A tryptophan on a helix of SpoVG, a DNA-binding cell septation regulator from Eubacteriales, is the landmark of the site this nanobody is modelled to cover. Every structure and binding effect described here is predicted by computation, and none has been measured.

Target sequence: MQITRVKVRLIPDKPRLKGLSSITLDGDLTINDIKIIQSDGRFFAEFPKHQFAKKNHLEYIVPLNPKTRHMIEGAILQEYWRAITKERDAAIHAG

Starting nanobody: QVQLQESGGGLVQAGGSLRLSCAASGSTSNILVMGWYRQAPGKEREFVATITSGGRITYADSVKGRFTISRDNAKNTVYLQMNSLKPEDTAVYYCAVLAPVSYGSRAYKTYWGQGTQVTVSS

Structure prediction before any mutation:
């Protein structure tokens, strides 16, 4: 299973929510609304939630093993780092 | 608790090549992302290249086609092969990793190396 596309949209002016992301798996399946959270210099990706799953103590979308989880989180946070740099460079040049 | 040691910087003529290395030690299980940033005098630190544990690579547009990042997961070491160097590549190059804050954690923290100077003379 491969991540074939990653998109990150930066969210301004929020204390913890820094972005929303989407990933495409094998060119066949997209997962939207994966949140990028920062707190106390720490970053994590928060997968989409659904009220029914939450009420039943289930994760709505969940990587089934640590290797898959790290592959997905790595791609998202890697793209977040790139997106921050790109937005900063554009702001500097635009004045 | 990750410690980073960079090497391979130096002085080189324009058009030349250098290879940077960065070895991670300490709590190195599940290092999620490894990469390189650089900071030229009077400028902000900028992204150069990153590579995930799964081999996904991203480059800054300014270095695409000239720089190659690679990673040895067994050694927790990231490399940057820099070819066709230009004076504008002159900067302090910092190794960076994104690693779990503690074993098994889903929260990640950025760790930085001390930096290695790369100087490209015309």
């Amino acid at each position: 299973m491969q991540i074939t596309r990653v998109k990150v949209r930066l969210i301004p002016d929020k204390p913890r929510l820094k972005g929303l992301s989407s990933i495409t798996l094998d060119g066949d399946l997209t997962i939207n609304d994966i949140k990028i959270i920062q707190s106390d210099g720490r970053f994590f990706a928060e997968f989409p939630k659904h009220q029914f799953a939450k009420k039943n103590h289930l994760e709505y979308i969940v990587p089934l093993n640590p290797k898959t989880r790290h592959m997905i989180e790595g791609a998202i946070l890697q793209e977040y780092w790139r997106a921050i740099t790109k937005e900063r460079d554009a702001a500097i040049h635009a004045g | 608790q990750v410690q980073l040691q960079e090497s391979g910087g130096g002085l080189v003529q324009a058009g030349g090549s250098l290879r940077l290395s960065c070895a991670a030690s300490g709590s190195t299980s599940n290092i999620l992302v490894m990469g390189w940033y650089r900071q030229a005098p009077g400028k902000e630190r900028e992204f150069v290249a990153t590579i995930t544990s799964g081999g996904r690579i991203t480059y800054a547009d300014s270095v695409k086609g000239r720089f190659t990042i690679s990673r040895d997961n067994a050694k927790n070491t990231v490399y940057l092969q820099m070819n066709s160097l230009k004076p504008e590549d002159t900067a302090v190059y910092y190794c960076a990793v994104l690693a779990p804050v503690s074993y098994g954690s889903r929260a990640y923290k950025t760790y930085w190396g001390q930096g290695t100077q790369v100087t490209v003379s015309s």

Numbering runs sequentially along each chain, not by an antibody scheme. The target's Trp81 shares its helix with His70, Glu73, Leu77 and Gln78, beside a strand carrying Arg42 and Phe43. Each candidate makes substitutions in the baseline, the best nanobody so far.

## Arg56His

In CDR2, Arg56 hydrogen-bonds to the target's Ile3 backbone and Gln78, and rests against Val6 and Ala75. What does Arg56His do?

Predicted affinity is lower, so the starting design remains the baseline. No reliable pose emerges, but histidine probably lacks the reach to span these residues.

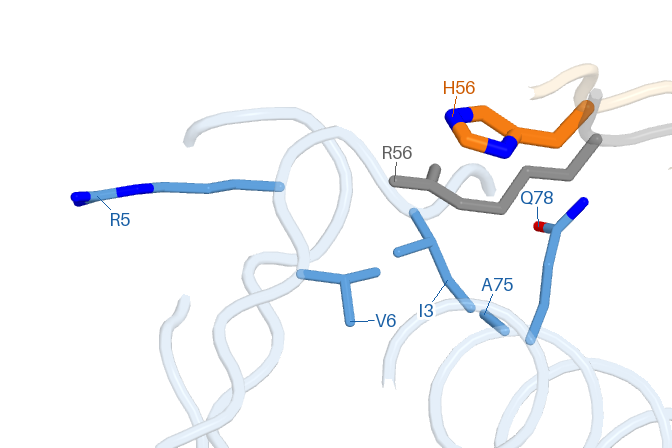
Arg56His, with the old side chain gray, the new one orange, and target residues including Ile3, Val6 and Gln78 blue. Each close-up shows one of several predicted models, with close polar atoms joined by dashes; a bond that most other predictions lack is treated as absent in the text.

## Asn30Leu + Ala107Thr

Asn30 in CDR1 lies against the target's His70, while Ala107 in CDR3 grazes Arg42, Phe43 and Phe44. How does Asn30Leu + Ala107Thr fare?

It outperforms the start in silico and becomes the baseline. Leu30 keeps the His70 contact, and Thr107 settles against Arg42. The binder's Leu32 gains target Leu77, while its Thr58 loosens from Arg82. Fuller packing may explain the gain, though neither substitution can be credited alone.

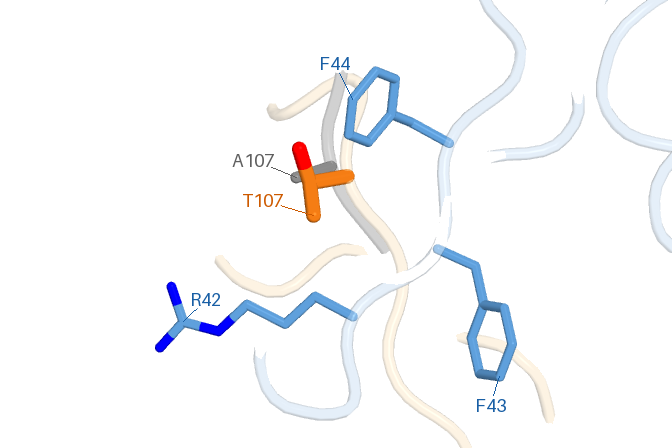
Ala107Thr beside target Arg42, Phe43 and Phe44.

## Leu30Asn + Val101Tyr

Leu30 touches the target's His70, and Val101 in CDR3 touches Arg42. What follows from Leu30Asn + Val101Tyr?

The pair is expected to reduce affinity and is dropped. Tyr101 adds a hydrogen bond to Arg42 and Asn30 still meets His70, but the binder's Leu32 loses target Leu77. Either substitution could be responsible.

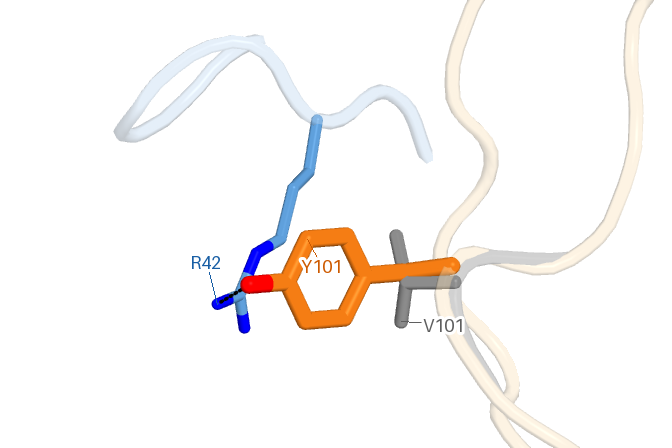
Val101Tyr next to target Arg42.

## Tyr108Val

Tyr108 in CDR3 pairs backbone to backbone with the target's Phe43, hydrogen-bonds to Arg69 and Glu73, and leans on Leu77. What is the effect of Tyr108Val?

Predicted affinity is far lower, and tyrosine stays. The candidate cannot be placed with confidence; a short, nonpolar valine presumably cannot bridge strand and helix.

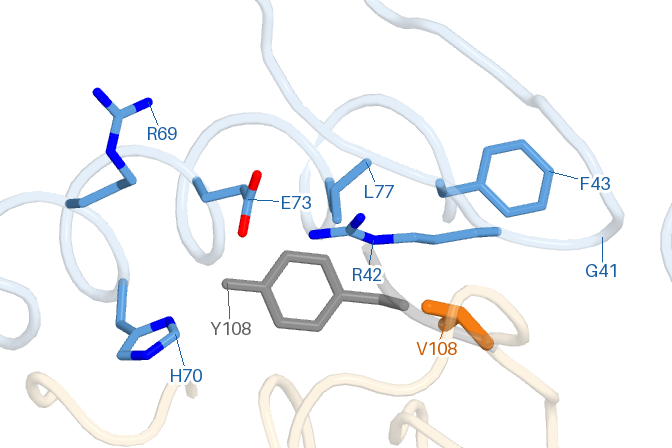
Tyr108Val among target residues including Phe43, Arg69, Glu73 and Leu77.

## Tyr108Ile

What if Tyr108Ile puts a slightly longer aliphatic side chain where tyrosine meets the target's Phe43, Arg69, Glu73 and Leu77?

This candidate underperforms the baseline by a wide margin in silico. Ile108 keeps the backbone bond to Phe43 and touches Glu73 and Leu77, but the hydrogen bonds to Arg69 and Glu73 disappear. Hydrophobic contact seems unable to replace them.

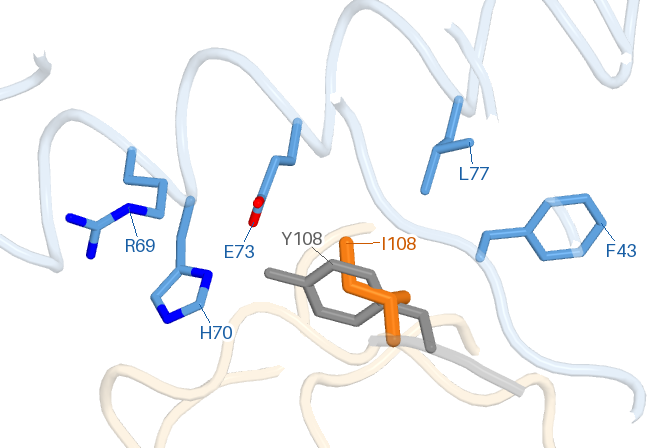
Tyr108Ile with target Phe43, Arg69, His70, Glu73 and Leu77.

## Tyr108Val + Lys109Asn

Tyr108 links the target's strand and helix, whereas its neighbor Lys109 only brushes target Gly41. How does Tyr108Val + Lys109Asn compare?

It is predicted to destabilize the complex greatly and is set aside. There is no trustworthy pose, as with valine alone, so losing tyrosine is probably explanation enough.

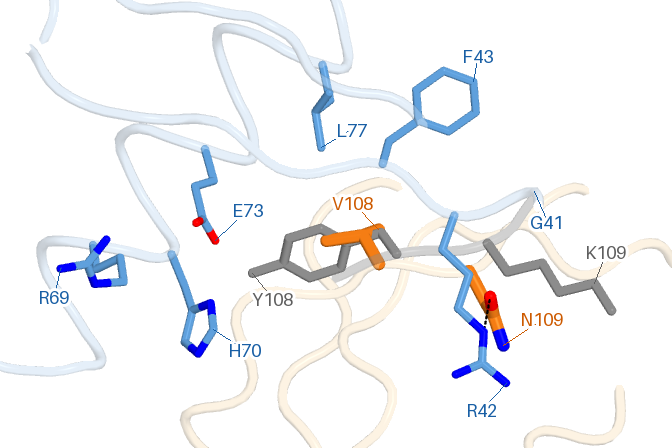
Tyr108Val + Lys109Asn near target residues including Gly41, Phe43 and Glu73.

## Leu98Val

Leu98 in CDR3 nestles against the target's Leu77 and Trp81. What comes of Leu98Val?

Predicted affinity is lower, so leucine is retained. Valine hardly reaches either residue, and several other packing contacts lapse, although the binder's Arg106 gains a salt bridge to target Glu59. This hydrophobic patch appears to need leucine's length.

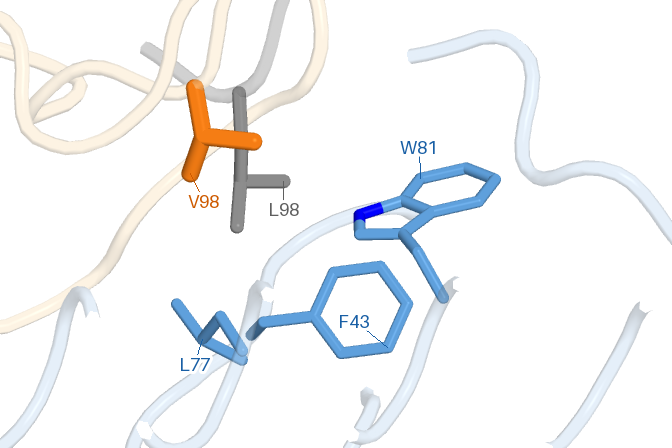
Leu98Val facing target Phe43, Leu77 and Trp81.

## Gly104Phe

Gly104 in CDR3 makes no lasting contact with the target. Does Gly104Phe matter?

It is expected to reduce affinity sharply, and glycine stays. No dependable pose shows why. The loop may need glycine's flexibility, or may have no room for a ring.

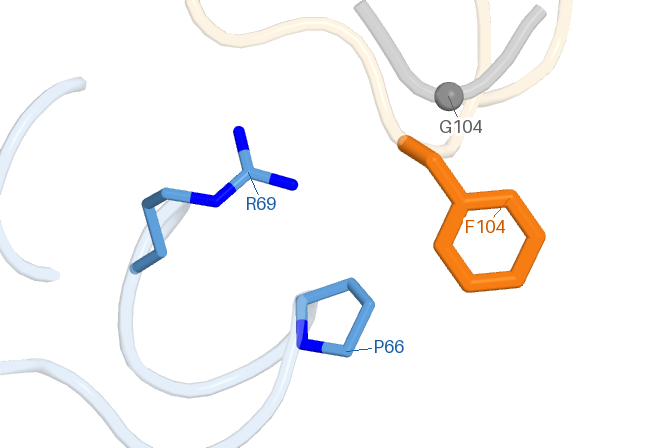
Gly104Phe with target Pro66 and Arg69.

## Thr58Val

Thr58 in CDR2 skims the target's Gln78 and Arg82. What happens when Thr58Val trades its hydroxyl for a methyl group?

Predicted affinity is about the same, and the baseline stands. Valine sits more snugly on both residues, while the binder's Arg56 loses its bond to target Ile3. These changes may cancel.

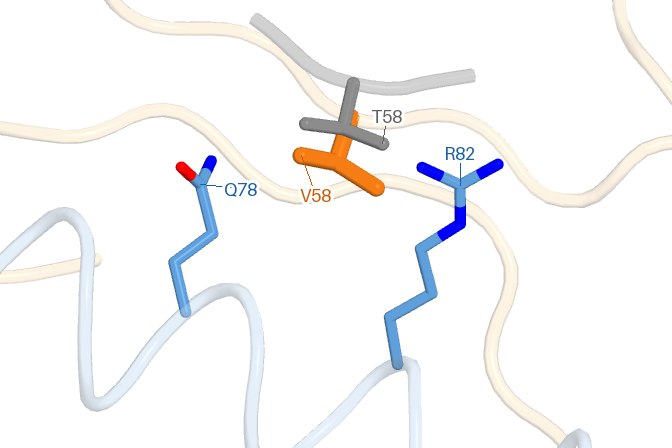
Thr58Val beside target Gln78 and Arg82.

## Tyr108Phe

Tyr108 rests on the target's Leu77 and hydrogen-bonds to Arg69 and Glu73. What does Tyr108Phe, which removes only the hydroxyl, do?

It underperforms heavily in silico and is discarded. Although no reliable pose is available, so small a chemical change suggests that the hydroxyl's hydrogen bonding is central to tyrosine's role.

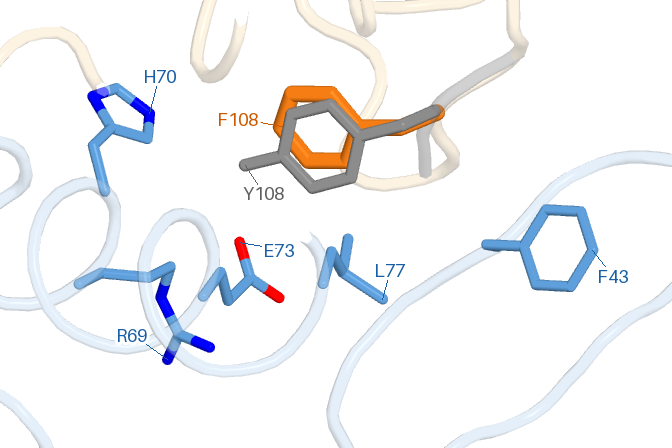
Tyr108Phe amid target residues including Arg69, Glu73 and Leu77.

## Thr58Leu

With Thr58 still only grazing the target's Gln78 and Arg82, how does Thr58Leu fare?

Predicted affinity is higher, making this the new baseline. Leu58 lies across Gln78, Glu79 and Arg82. The binder's Arg56 gives up its Ile3 bond but gains packing with Val6 and a hydrogen bond to Gln78, and its Leu98 reaches target Phe43. Being longer than valine, leucine probably covers more of the nonpolar stems of the helix's polar side chains.

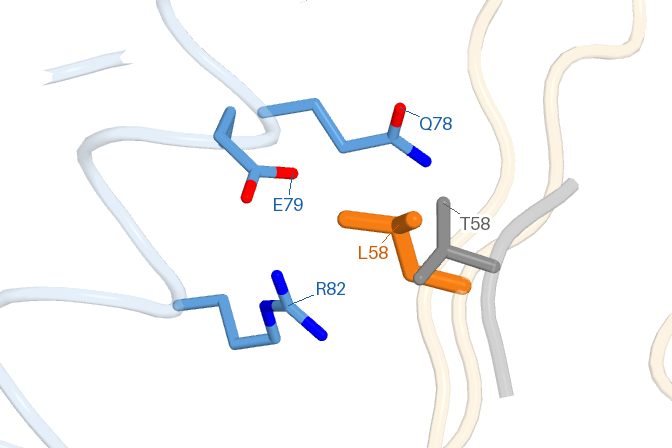
Thr58Leu with target Gln78, Glu79 and Arg82.

## Thr110Ala

Thr110 in CDR3 sits against the target's Trp81. What results from Thr110Ala?

The substitution is predicted to stabilize the complex and joins the baseline. Alanine still touches Trp81 and nothing shifts elsewhere, so the contacts do not explain the gain. A small nonpolar group may simply fit better beside the ring.

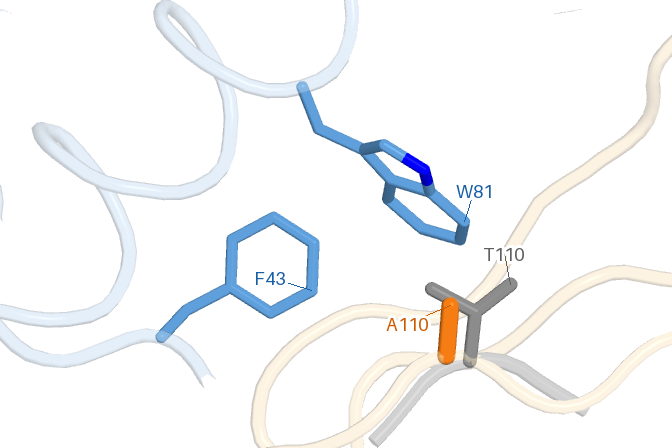
Thr110Ala near target Phe43 and Trp81.

## Lys109Glu

Lys109 now lightly touches the target's Gly41 and Phe43. What does reversing its charge with Lys109Glu do?

Expected affinity is essentially unchanged, so lysine remains. Glutamate forms a salt bridge with target Arg42, but the cost of drawing both charges away from water may offset it.

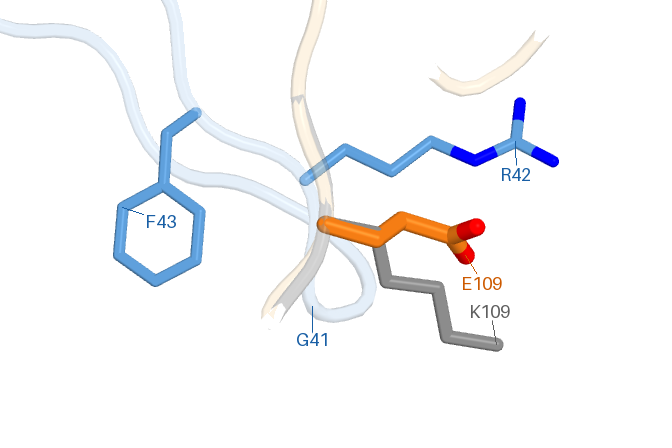
Lys109Glu alongside target Gly41, Arg42 and Phe43.

## Gly54Ala + Lys109Glu

Gly54 in CDR2 has no steady partner, and Lys109 skirts the target's Gly41 and Phe43. What about Gly54Ala + Lys109Glu?

The pair roughly matches the baseline in silico and is not kept. Ala54 reaches target Met71, and the Arg42 salt bridge reappears. Since Lys109Glu alone is also neutral, the alanine seems to add little.

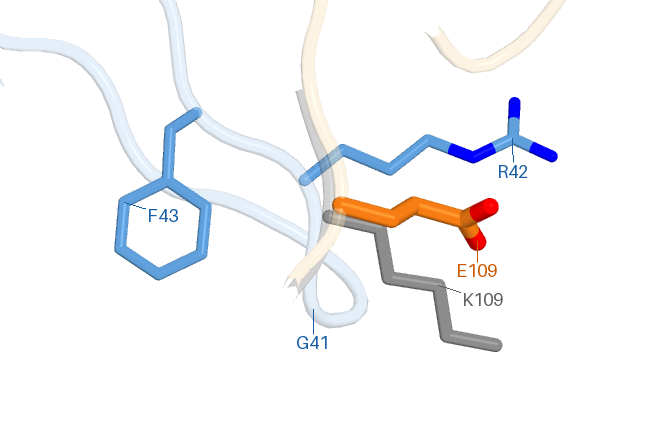
The Lys109Glu half of the pair, with target Gly41, Arg42 and Phe43.

## Leu98Phe + Tyr108Ser

Leu98 contacts the target's Phe43, Leu77 and Trp81, while Tyr108 bonds to Phe43 and Glu73 and touches Leu77. Where does Leu98Phe + Tyr108Ser land?

Its predicted affinity is much lower, leaving the baseline in place. Phe98 keeps leucine's partners, but Ser108 retains only the backbone bond to Phe43. Losing tyrosine is the likely cause given the other substitutions there, though Phe98 is not tested alone.

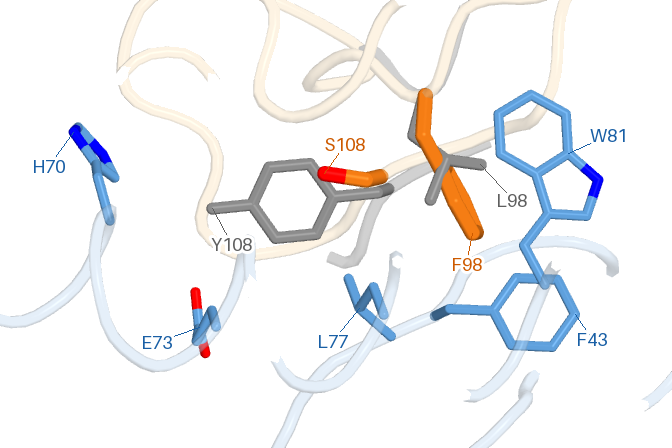
Leu98Phe + Tyr108Ser among target residues including Phe43, Glu73, Leu77 and Trp81.

## Val101Leu

Val101 leans on the target's Arg42. How does lengthening it through Val101Leu play out?

Predicted affinity holds about level, and valine is kept. Leucine meets the same arginine and finds no new partner, which may be why the extra carbon matters little.

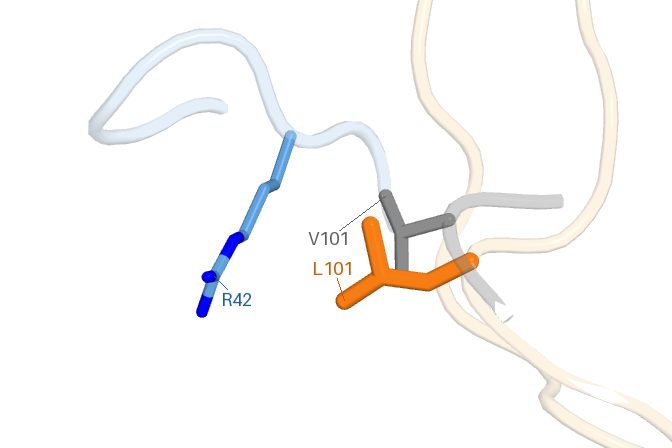
Val101Leu beside target Arg42.

## What the predictions favor

The best design carries Asn30Leu + Thr58Leu + Ala107Thr + Thr110Ala. It far outperforms the start in silico, and its interface is modelled with moderate confidence.

Final nanobody: QVQLQESGGGLVQAGGSLRLSCAASGSTSLILVMGWYRQAPGKEREFVATITSGGRILYADSVKGRFTISRDNAKNTVYLQMNSLKPEDTAVYYCAVLAPVSYGSRTYKAYWGQGTQVTVSS

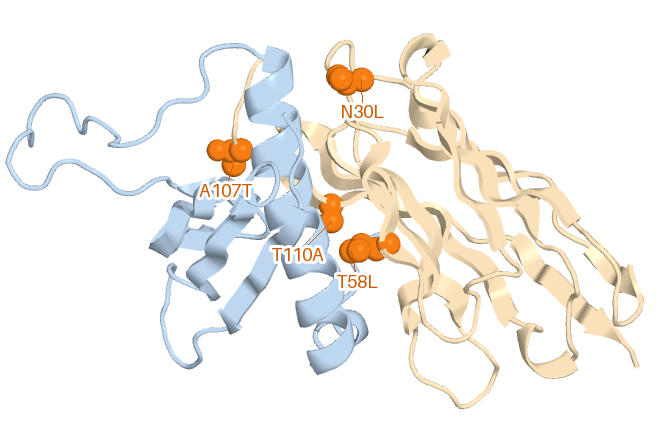
The final complex, with the target pale blue, the nanobody pale orange and the substituted side chains as orange spheres.

So what does SpoVG want from a binder? The predictions favor tyrosine at binder position 108, pairing with the backbone of the target's Phe43, hydrogen-bonding to Glu73 and covering Leu77. Around the target's Trp81, they prefer leucine to valine at 98 and alanine to threonine at 110. Along the helix near target Gln78, they favor long side chains: arginine at 56 and leucine at 58. The binder's Leu30 and Thr107, facing His70 and Arg42, are supported only as a pair.

They argue against replacing the binder's Tyr108, even with phenylalanine, against shortening Arg56 or Leu98, and against a bulky ring in place of Gly104. New polar bonds to the target's Arg42, from position 101 or 109, bring no predicted gain in these candidates.